Interviewer: The target is a YdhG-like domain-containing protein from Plantibacter.

Target sequence: MTSAEVDAYLDSLSHQLKPVVVRLREAIMASDEGFSEHLKWKAPSFVYAGEDRVTFALHPANRIRIVLHRGVQRRADADGFRFEDPSGLVVWAAPDRGVVTFASVEAAADAEAALLELIGRWVRA

Starting antibody Fv, numbered sequentially along each chain: VH: QVQLVQSGAEVKKPGSSVKVSCKASGGIFYPHIISWVRQAPGQGLEWMGGIIPIFNIANYAQKFQGRVTITADESTSTAYMELSSLRSEDTAVYYCAREDYDDPDTDAFAIWGQGTMVTVSS VL: DIQMTQSPSTLSASVGDRVTITCRASQSILSNLAWYQQKPGKAPKLLIYKASNLQSGVPSRFSGSGSGTEFTLTISSLQPDDFATYYCQQDFLVPTTFGGGTKVEIK

Here is the predicted structure of the unmutated complex.
Amino acid sequence: MTSAEVDAYLDSLSHQLKPVVVRLREAIMASDEGFSEHLKWKAPSFVYAGEDRVTFALHPANRIRIVLHRGVQRRADADGFRFEDPSGLVVWAAPDRGVVTFASVEAAADAEAALLELIGRWVRA
Amino acid sequence: QVQLVQSGAEVKKPGSSVKVSCKASGGIFYPHIISWVRQAPGQGLEWMGGIIPIFNIANYAQKFQGRVTITADESTSTAYMELSSLRSEDTAVYYCAREDYDDPDTDAFAIWGQGTMVTVSS
Amino acid sequence: DIQMTQSPSTLSASVGDRVTITCRASQSILSNLAWYQQKPGKAPKLLIYKASNLQSGVPSRFSGSGSGTEFTLTISSLQPDDFATYYCQQDFLVPTTFGGGTKVEIK
């Protein structure tokens, strides 16, 4: 899957925070050459080291959710997995799954640097 | 191999709620989207909403926002759809369906439950 | 939301006929279109996914084509088992949406 499909998706997307979606997609892809992207779960999803690790959830159209996860297969180290997250950005549903939510342009802009730093640590965990 | 088995038919009064279950068997449950689609007698298919159990994120069609709640229980491989404030127009067959993401080319509803008839009458 | 317009709404045909059903999206969905067959009292059955891919177990007389906004389901030689209602569906954006259906009836 290629960035062309993600481009077409974003061109078609109707979203109240669309400039933020576009900006964050660009920022995540630029943050590490190890990222690739495709569509999965009807949204852009970012792949690192062969697994989906960061996935957008863009419905409803009034907020952006960014899901941090460890892919679709249960990993051998799942029971012992620990990730230190002092950012305050993530609502963790499990030690290996969390969601960052933005409901405004300002909140996303204010948090972008912290989000990218978090994502960098996350995908290497 | 994977089957979706839904709870049985229901007869309800206007103003009440119904909760329909959809249990997956014979396969992996939680990485797939589970959607709910209804069909009134003589009418077409209507997507109500869906849940991605691995993310615990549910999305709803605007028409049903505020009346429908979709949840999933990973431990029992079961999704639920609850529709509140029932009206006679909600009389329909309610289906659950699964999008299969094991194959990167398959985004469609390959697996459907048998349907649950919900009749709303006074 | 993406509107899916399906035509015709009803089609009368004889066994052996070539049947064509069309589906139009209100905006481009690339190739993210599925076709379903439904018989009375039964759940829909997936026929075609990603516009042109035949689902396992579906007879080769069914085919799909199109991309962007215009899509076609073709039954090359209609069989008695094919009298049913057919639906298209876009699965590109949330909310996913269905066409209004095409009932294929015996002439």
């Amino acid at each position: 899957m290629t960035s062309a499909e993600v481009d077409a998706y974003l061109d078609s997307l109707s979203h109240q925070l669309k400039p933020v979606v576009v900006r964050l997609r660009e920022a995540i892809m630029a943050s590490d050459e190890g990222f690739s992207e495709h569509l999965k779960w009807k949204a852009p999803s970012f792949v690192y080291a062969g697994e989906d690790r960061v996935t957008f959830a863009l419905h409803p159209a009034n907020r952006i959710r960014i899901v941090l996860h460890r892919g679709v297969q249960r990993r051998a180290d799942a029971d012992g997995f620990r990730f230190e997250d002092p950012s305050g950005l993530v609502v963790w549903a499990a030690p290996d799954r969390g969601v960052v939510t933005f409901a405004s342009v300002e909140a996303a802009a204010d948090a972008e640097a912290a989000l990218l730093e978090l994502i960098g640590r996350w995908v290497r965990a | 191999q994977v089957q979706l088995v839904q709870s049985g038919a229901e007869v309800k009064k206007p103003g009440s709620s119904v909760k329909v279950s959809c249990k997956a068997s014979g396969g992996i449950f939680y990485p797939h989207i589970i959607s709910w689609v209804r069909q009134a007698p003589g009418q077409g298919l209507e997507w109500m909403g869906g849940i991605i159990p691995i993310f615990n994120i549910a999305n709803y069609a605007q028409k049903f926002q505020g009346r429908v709640t979709i949840t999933a229980d990973e431990s029992t491989s079961t999704a639920y759809m609850e529709l509140s404030s029932l009206r006679s127009e909600d009389t329909a067959v309610y289906y659950c369906a699964r999008e299969d993401y094991d194959d990167p080319d398959t985004d469609a509803f390959a697996i459907w439950g048998q349907g649950t008839m919900v009749t709303v009458s006074s | 939301d993406i509107q899916m317009t399906q035509s015709p709404s009803t089609l009368s045909a004889s066994v052996g006929d070539r049947v064509t059903i069309t589906c139009r999206a209100s905006q481009s969905i690339l190739s993210n279109l599925a076709w379903y067959q439904q018989k009375p009292g039964k759940a829909p059955k997936l026929l075609i996914y990603k516009a042109s891919n035949l689902q396992s177990g579906v007879p080769s007389r069914f085919s799909g084509s199109g991309s962007g906004t215009e899509f076609t389901l073709t039954i090359s030689s209609l069989q008695p088992d094919d009298f049913a209602t057919y639906y298209c569906q876009q699965d590109f954006l949330v909310p996913t949406t269905f066409g209004g259906g095409t009932k294929v009836e015996i002439k």

Every structure and binding outcome here is a prediction from a computed interface, not a measurement.

Light-chain L93, in CDR-L3, rests against the target's helical Y9 and S12. Is L93F a predicted improvement over the starting design?

Designer: Yes, and it becomes the reference. Phenylalanine keeps both contacts and adds the target's L13, so the larger ring probably covers more of this mostly hydrophobic patch.

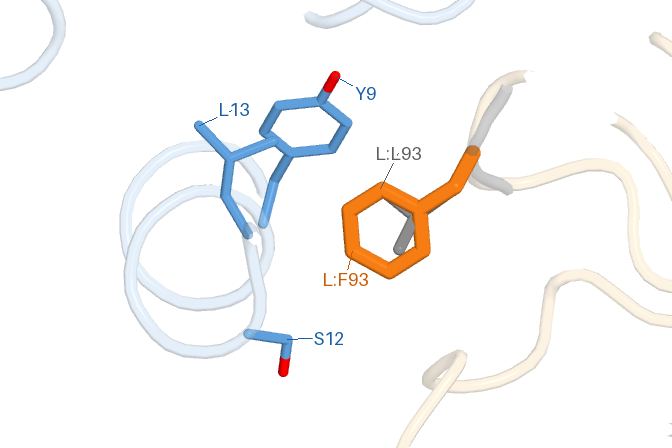
Light-chain L93F beside target Y9, S12 and L13, with the old side chain gray, the new one orange and target residues blue. The close-ups each come from a single predicted structure, whose polar contacts are dashed; the text follows the consensus of the predictions, so the two can differ.

Interviewer: Light-chain N32, in CDR-L1, only grazes the target's E5. Does N32Y favour or disfavour predicted binding?

Designer: Neither, so the reference stays. Tyrosine hydrogen-bonds to the target's E5 and packs against E5 and L39. Those contacts may merely repay the cost of taking polar groups out of water.

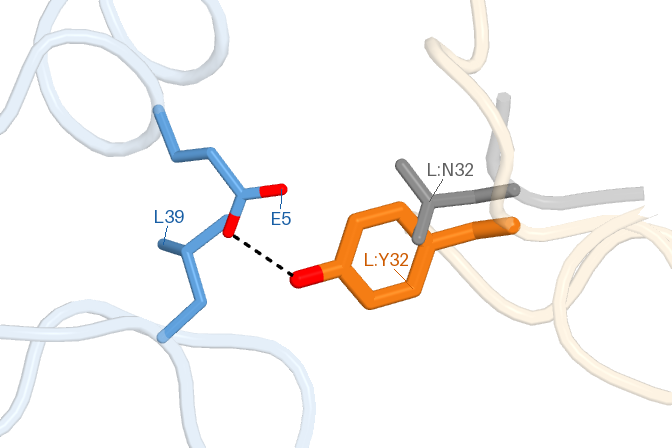
Light-chain N32Y with target E5 and L39.

Interviewer: Light-chain V94, in CDR-L3, touches the target's K42 and H59. Is V94I tolerated without loss of predicted affinity?

Designer: Yes, with predicted affinity unchanged, and valine stays. Isoleucine meets the same two residues, so its extra carbon seems to add little.

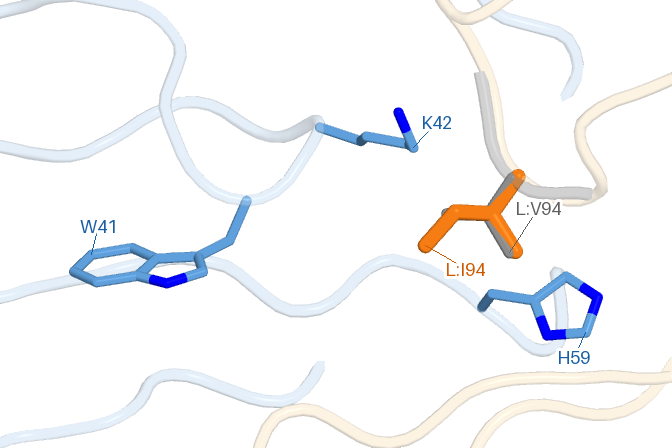
Light-chain V94I with target W41, K42 and H59.

Interviewer: Light-chain L30, in CDR-L1, sits against the target's helix at A8. Does L30I improve on the reference in the model?

Designer: No, it's on par and isn't kept. Isoleucine also covers the target's A8, a small hydrophobic contact that apparently accepts either shape.

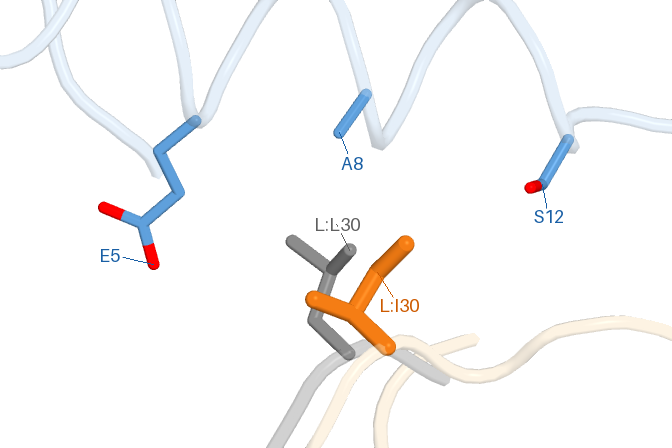
Light-chain L30I with target E5, A8 and S12.

Interviewer: Heavy-chain Y30, in CDR-H1, has no lasting target contact, while F55, in CDR-H2, lies against the target's W41, T55, V67 and H69. What does Y30E+F55L do to predicted binding?

Designer: It neither helps nor hurts, and the reference stands. Glutamate finds no steady partner, and leucine keeps all four contacts. Nearby, heavy-chain P53 gains a backbone hydrogen bond to the target's R97, while heavy-chain I54 and I57 pick up the target's V72 and A57. An aromatic ring may be dispensable at 55, though the paired mutations could mask each other.

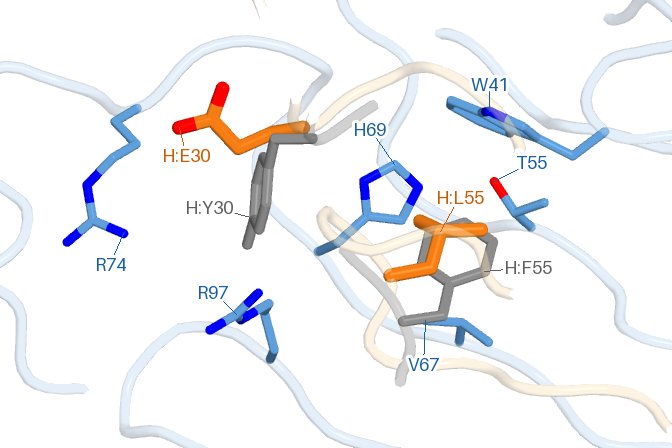
Heavy-chain Y30E+F55L with target W41, T55, V67, H69, R74 and R97.

Interviewer: Heavy-chain I57, also in CDR-H2, leans on the target's R65, in a strand. Can it take I57Y without losing predicted affinity?

Designer: No, predicted affinity falls, so isoleucine stays. Yet tyrosine packs on the target's A57 and R65 and hydrogen-bonds to R65 and the H59 backbone. The contacts don't explain the loss, though fitting a bulky polar ring here might carry a cost.

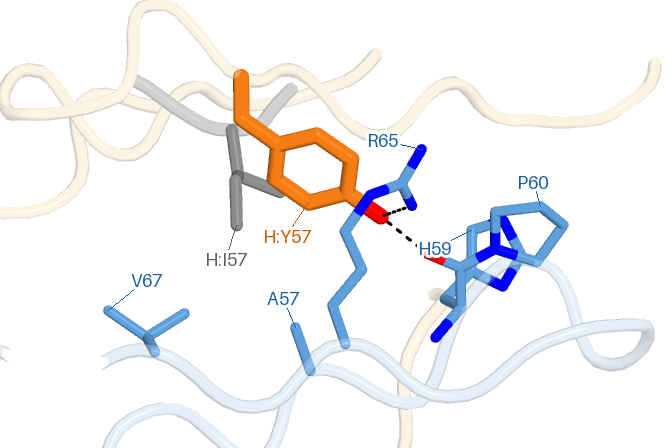
Heavy-chain I57Y with target A57, H59, P60, R65 and V67.

Interviewer: Back to light-chain V94, against the target's K42 and H59. Is V94A an improvement in the predictions?

Designer: No, it's a step backward and is dropped. Alanine still touches the target's H59 but loses K42. Since valine and isoleucine both reach that lysine, this position probably needs enough bulk to span the two.

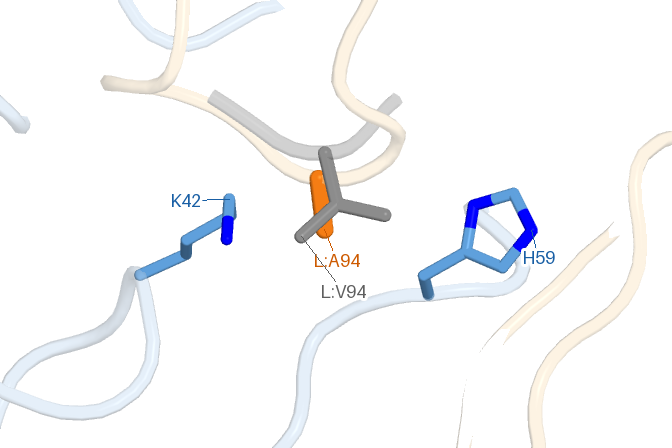
Light-chain V94A with target K42 and H59.

Interviewer: Heavy-chain I33, in CDR-H1, packs against the target's W41, and Y101, in CDR-H3, against K40 and W41. Does I33H+Y101D favour or disfavour modelled binding?

Designer: It does neither, and the reference holds. Histidine just brushes the target's K42, and aspartate has no stable contact. Heavy-chain E99 also loses its salt bridge to that lysine, while heavy-chain D107 comes to rest against it. That single gain doesn't readily explain why so many losses are tolerated.

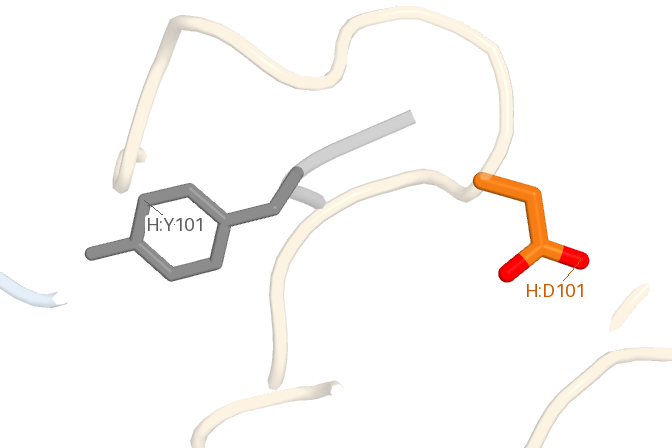
Heavy-chain Y101D, with the old binder overlaid on the new pose and no target residue near enough to draw.

Interviewer: Heavy-chain I52, in CDR-H2, also touches the target's W41. Is I52M tolerated in the model?

Designer: Yes, with no change in predicted affinity, so isoleucine remains. Methionine packs on the same tryptophan, suggesting that either hydrophobic side chain can cover it.

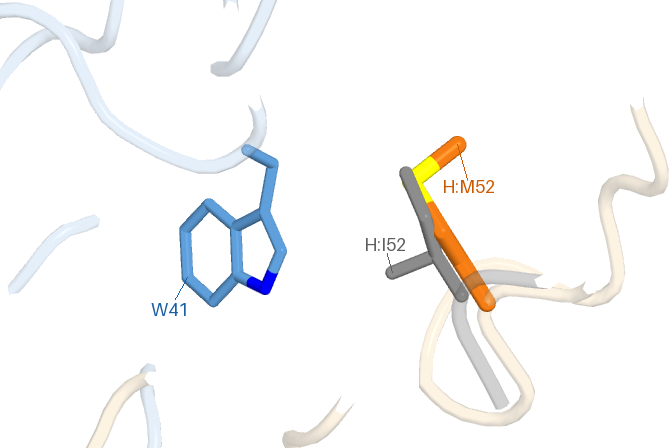
Heavy-chain I52M with target W41.

Interviewer: In CDR-L3, light-chain F92 contacts the target's Y9 and L39, and V94 contacts K42 and H59. Does F92L+V94Y improve predicted binding?

Designer: Yes, and both join L93F in the new reference. Leucine keeps the target's Y9 but gives up L39, while tyrosine spans K42 and H59. Heavy-chain Y101 also gains a hydrogen bond to the target's D52 and packing on V72. A broad ring may suit the lysine's aliphatic stem and the histidine, or the interface may settle differently overall. Neither mutation appears alone, so neither can take the credit.

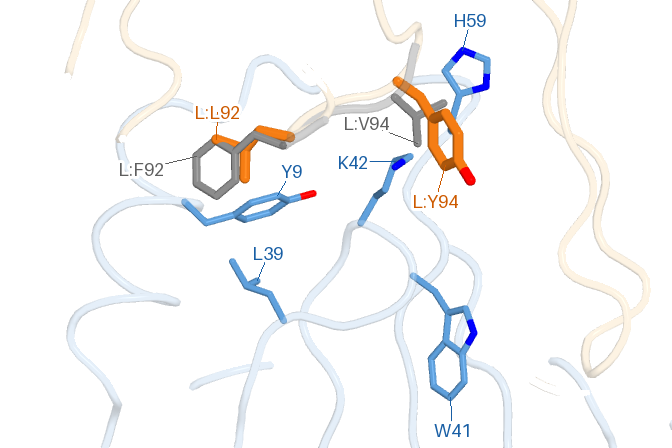
Light-chain F92L+V94Y with target Y9, L39, W41, K42 and H59.

Interviewer: Heavy-chain Y30 now skims the target's loop at G71 and V72. Which way does Y30R move predicted binding?

Designer: Neither way, and tyrosine stays. Arginine hydrogen-bonds to the backbone of both residues but comes close to the target's R97. Repulsion between the positive charges may offset the new bonds.

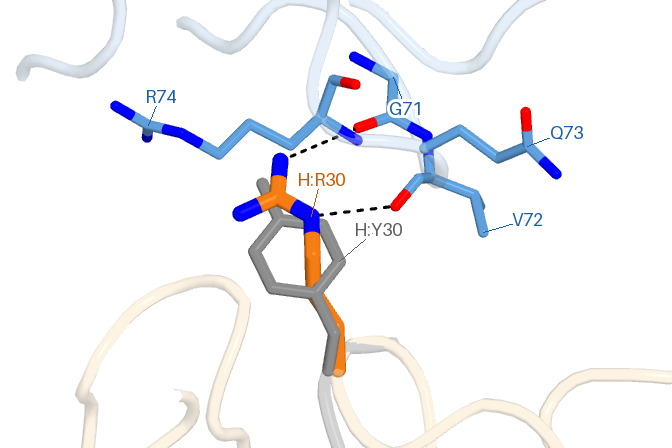
Heavy-chain Y30R with target G71, V72, Q73 and R74.

Interviewer: Light-chain L30 still rests on the target's A8. Does this reference tolerate L30I without a predicted loss?

Designer: Yes, expected affinity is unchanged, and leucine is retained. Isoleucine makes the same contact, so the two look interchangeable in both backgrounds.

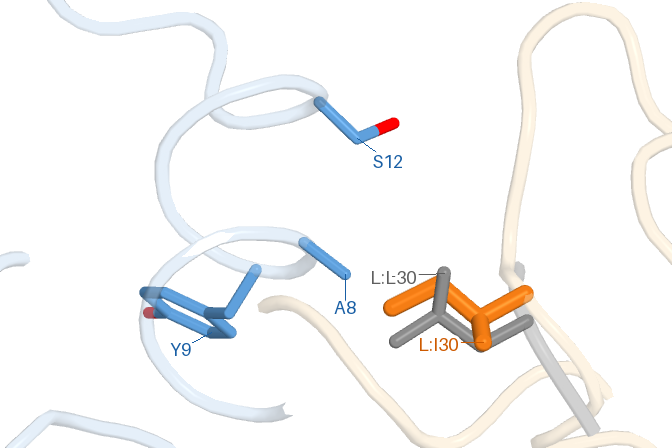
Light-chain L30I with target A8, Y9 and S12.

Interviewer: Heavy-chain D107, in CDR-H3, has no consistent target contact. Is D107E a computed improvement?

Designer: No, it's level with the reference, which stays. The longer side chain only grazes the target's L39 and finds no positive partner, which likely leaves it little to contribute.

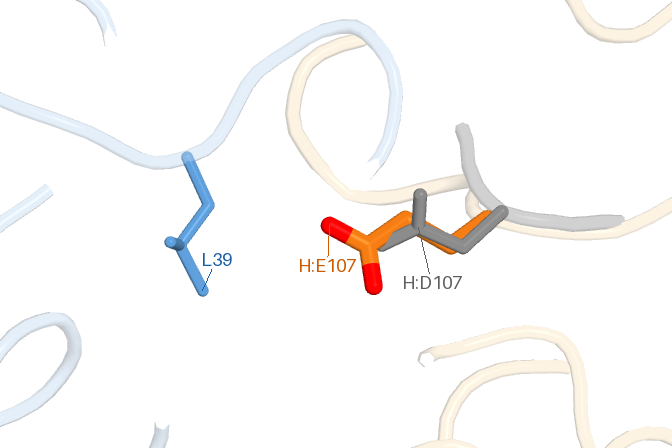
Heavy-chain D107E with target L39.

Interviewer: Light-chain D91, in CDR-L3, holds the target's K42 through a salt bridge and a backbone hydrogen bond. Does light-chain D91T, together with D107E at that unengaged heavy-chain position, favour or disfavour predicted binding?

Designer: Neither, so the pair isn't kept. Threonine retains the backbone bond but loses the salt bridge. Glutamate gains a backbone hydrogen bond with the target's K42, yet approaches the like-charged E5. Heavy-chain D105 adds a salt bridge to the target's K40, and heavy-chain Y30 bonds to the backbone of the target's G71. Gains and losses plausibly cancel.

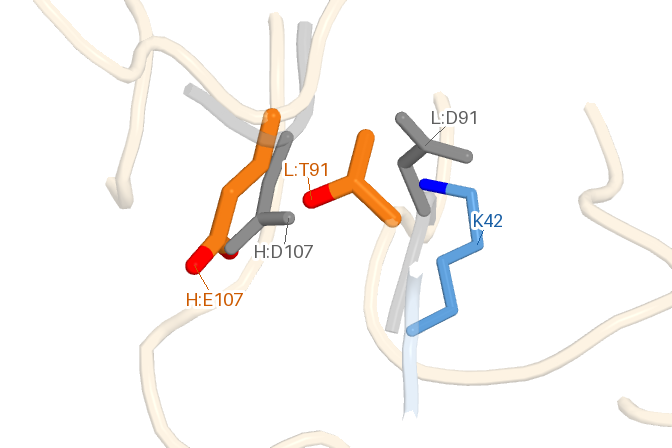
Light-chain D91T and heavy-chain D107E with target K42.

Interviewer: Which design comes out best overall?

Designer: The one carrying light-chain F92L+L93F+V94Y. It is predicted to bind better than the start, with a confidently modelled interface.

Its sequence is: VH: QVQLVQSGAEVKKPGSSVKVSCKASGGIFYPHIISWVRQAPGQGLEWMGGIIPIFNIANYAQKFQGRVTITADESTSTAYMELSSLRSEDTAVYYCAREDYDDPDTDAFAIWGQGTMVTVSS VL: DIQMTQSPSTLSASVGDRVTITCRASQSILSNLAWYQQKPGKAPKLLIYKASNLQSGVPSRFSGSGSGTEFTLTISSLQPDDFATYYCQQDLFYPTTFGGGTKVEIK

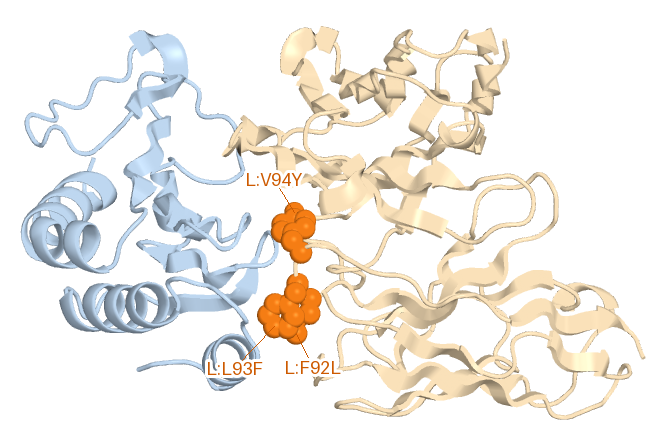
The whole final complex, with the target pale blue, the binder pale orange and side chains that differ from the start as orange spheres.

Interviewer: What does this target want from a binder?

Designer: The predictions favour large, ring-bearing side chains in CDR-L3. Light-chain F93 covers the target's Y9, S12 and L13, the one gain traceable to a single mutation. Light-chain 94 appears to need enough bulk to reach the target's K42 and H59, with tyrosine favoured when paired with leucine at 92. Either leucine or isoleucine serves at light-chain 30.

The other main patch centres on the target's W41, surrounded by heavy-chain I33, I52, I54, F55 and Y101. Hydrophobic side chains seem to suit it, with some latitude in their identity. Heavy-chain E99 and light-chain D91 pair with the target's K42, although variants losing either salt bridge hold level amid other changes.

The predictions argue against alanine at light-chain 94 and tyrosine at heavy-chain 57. Extra hydrogen bonds don't reliably bring a predicted gain, and like charges near the target's R97 or E5 may cancel what a new contact offers.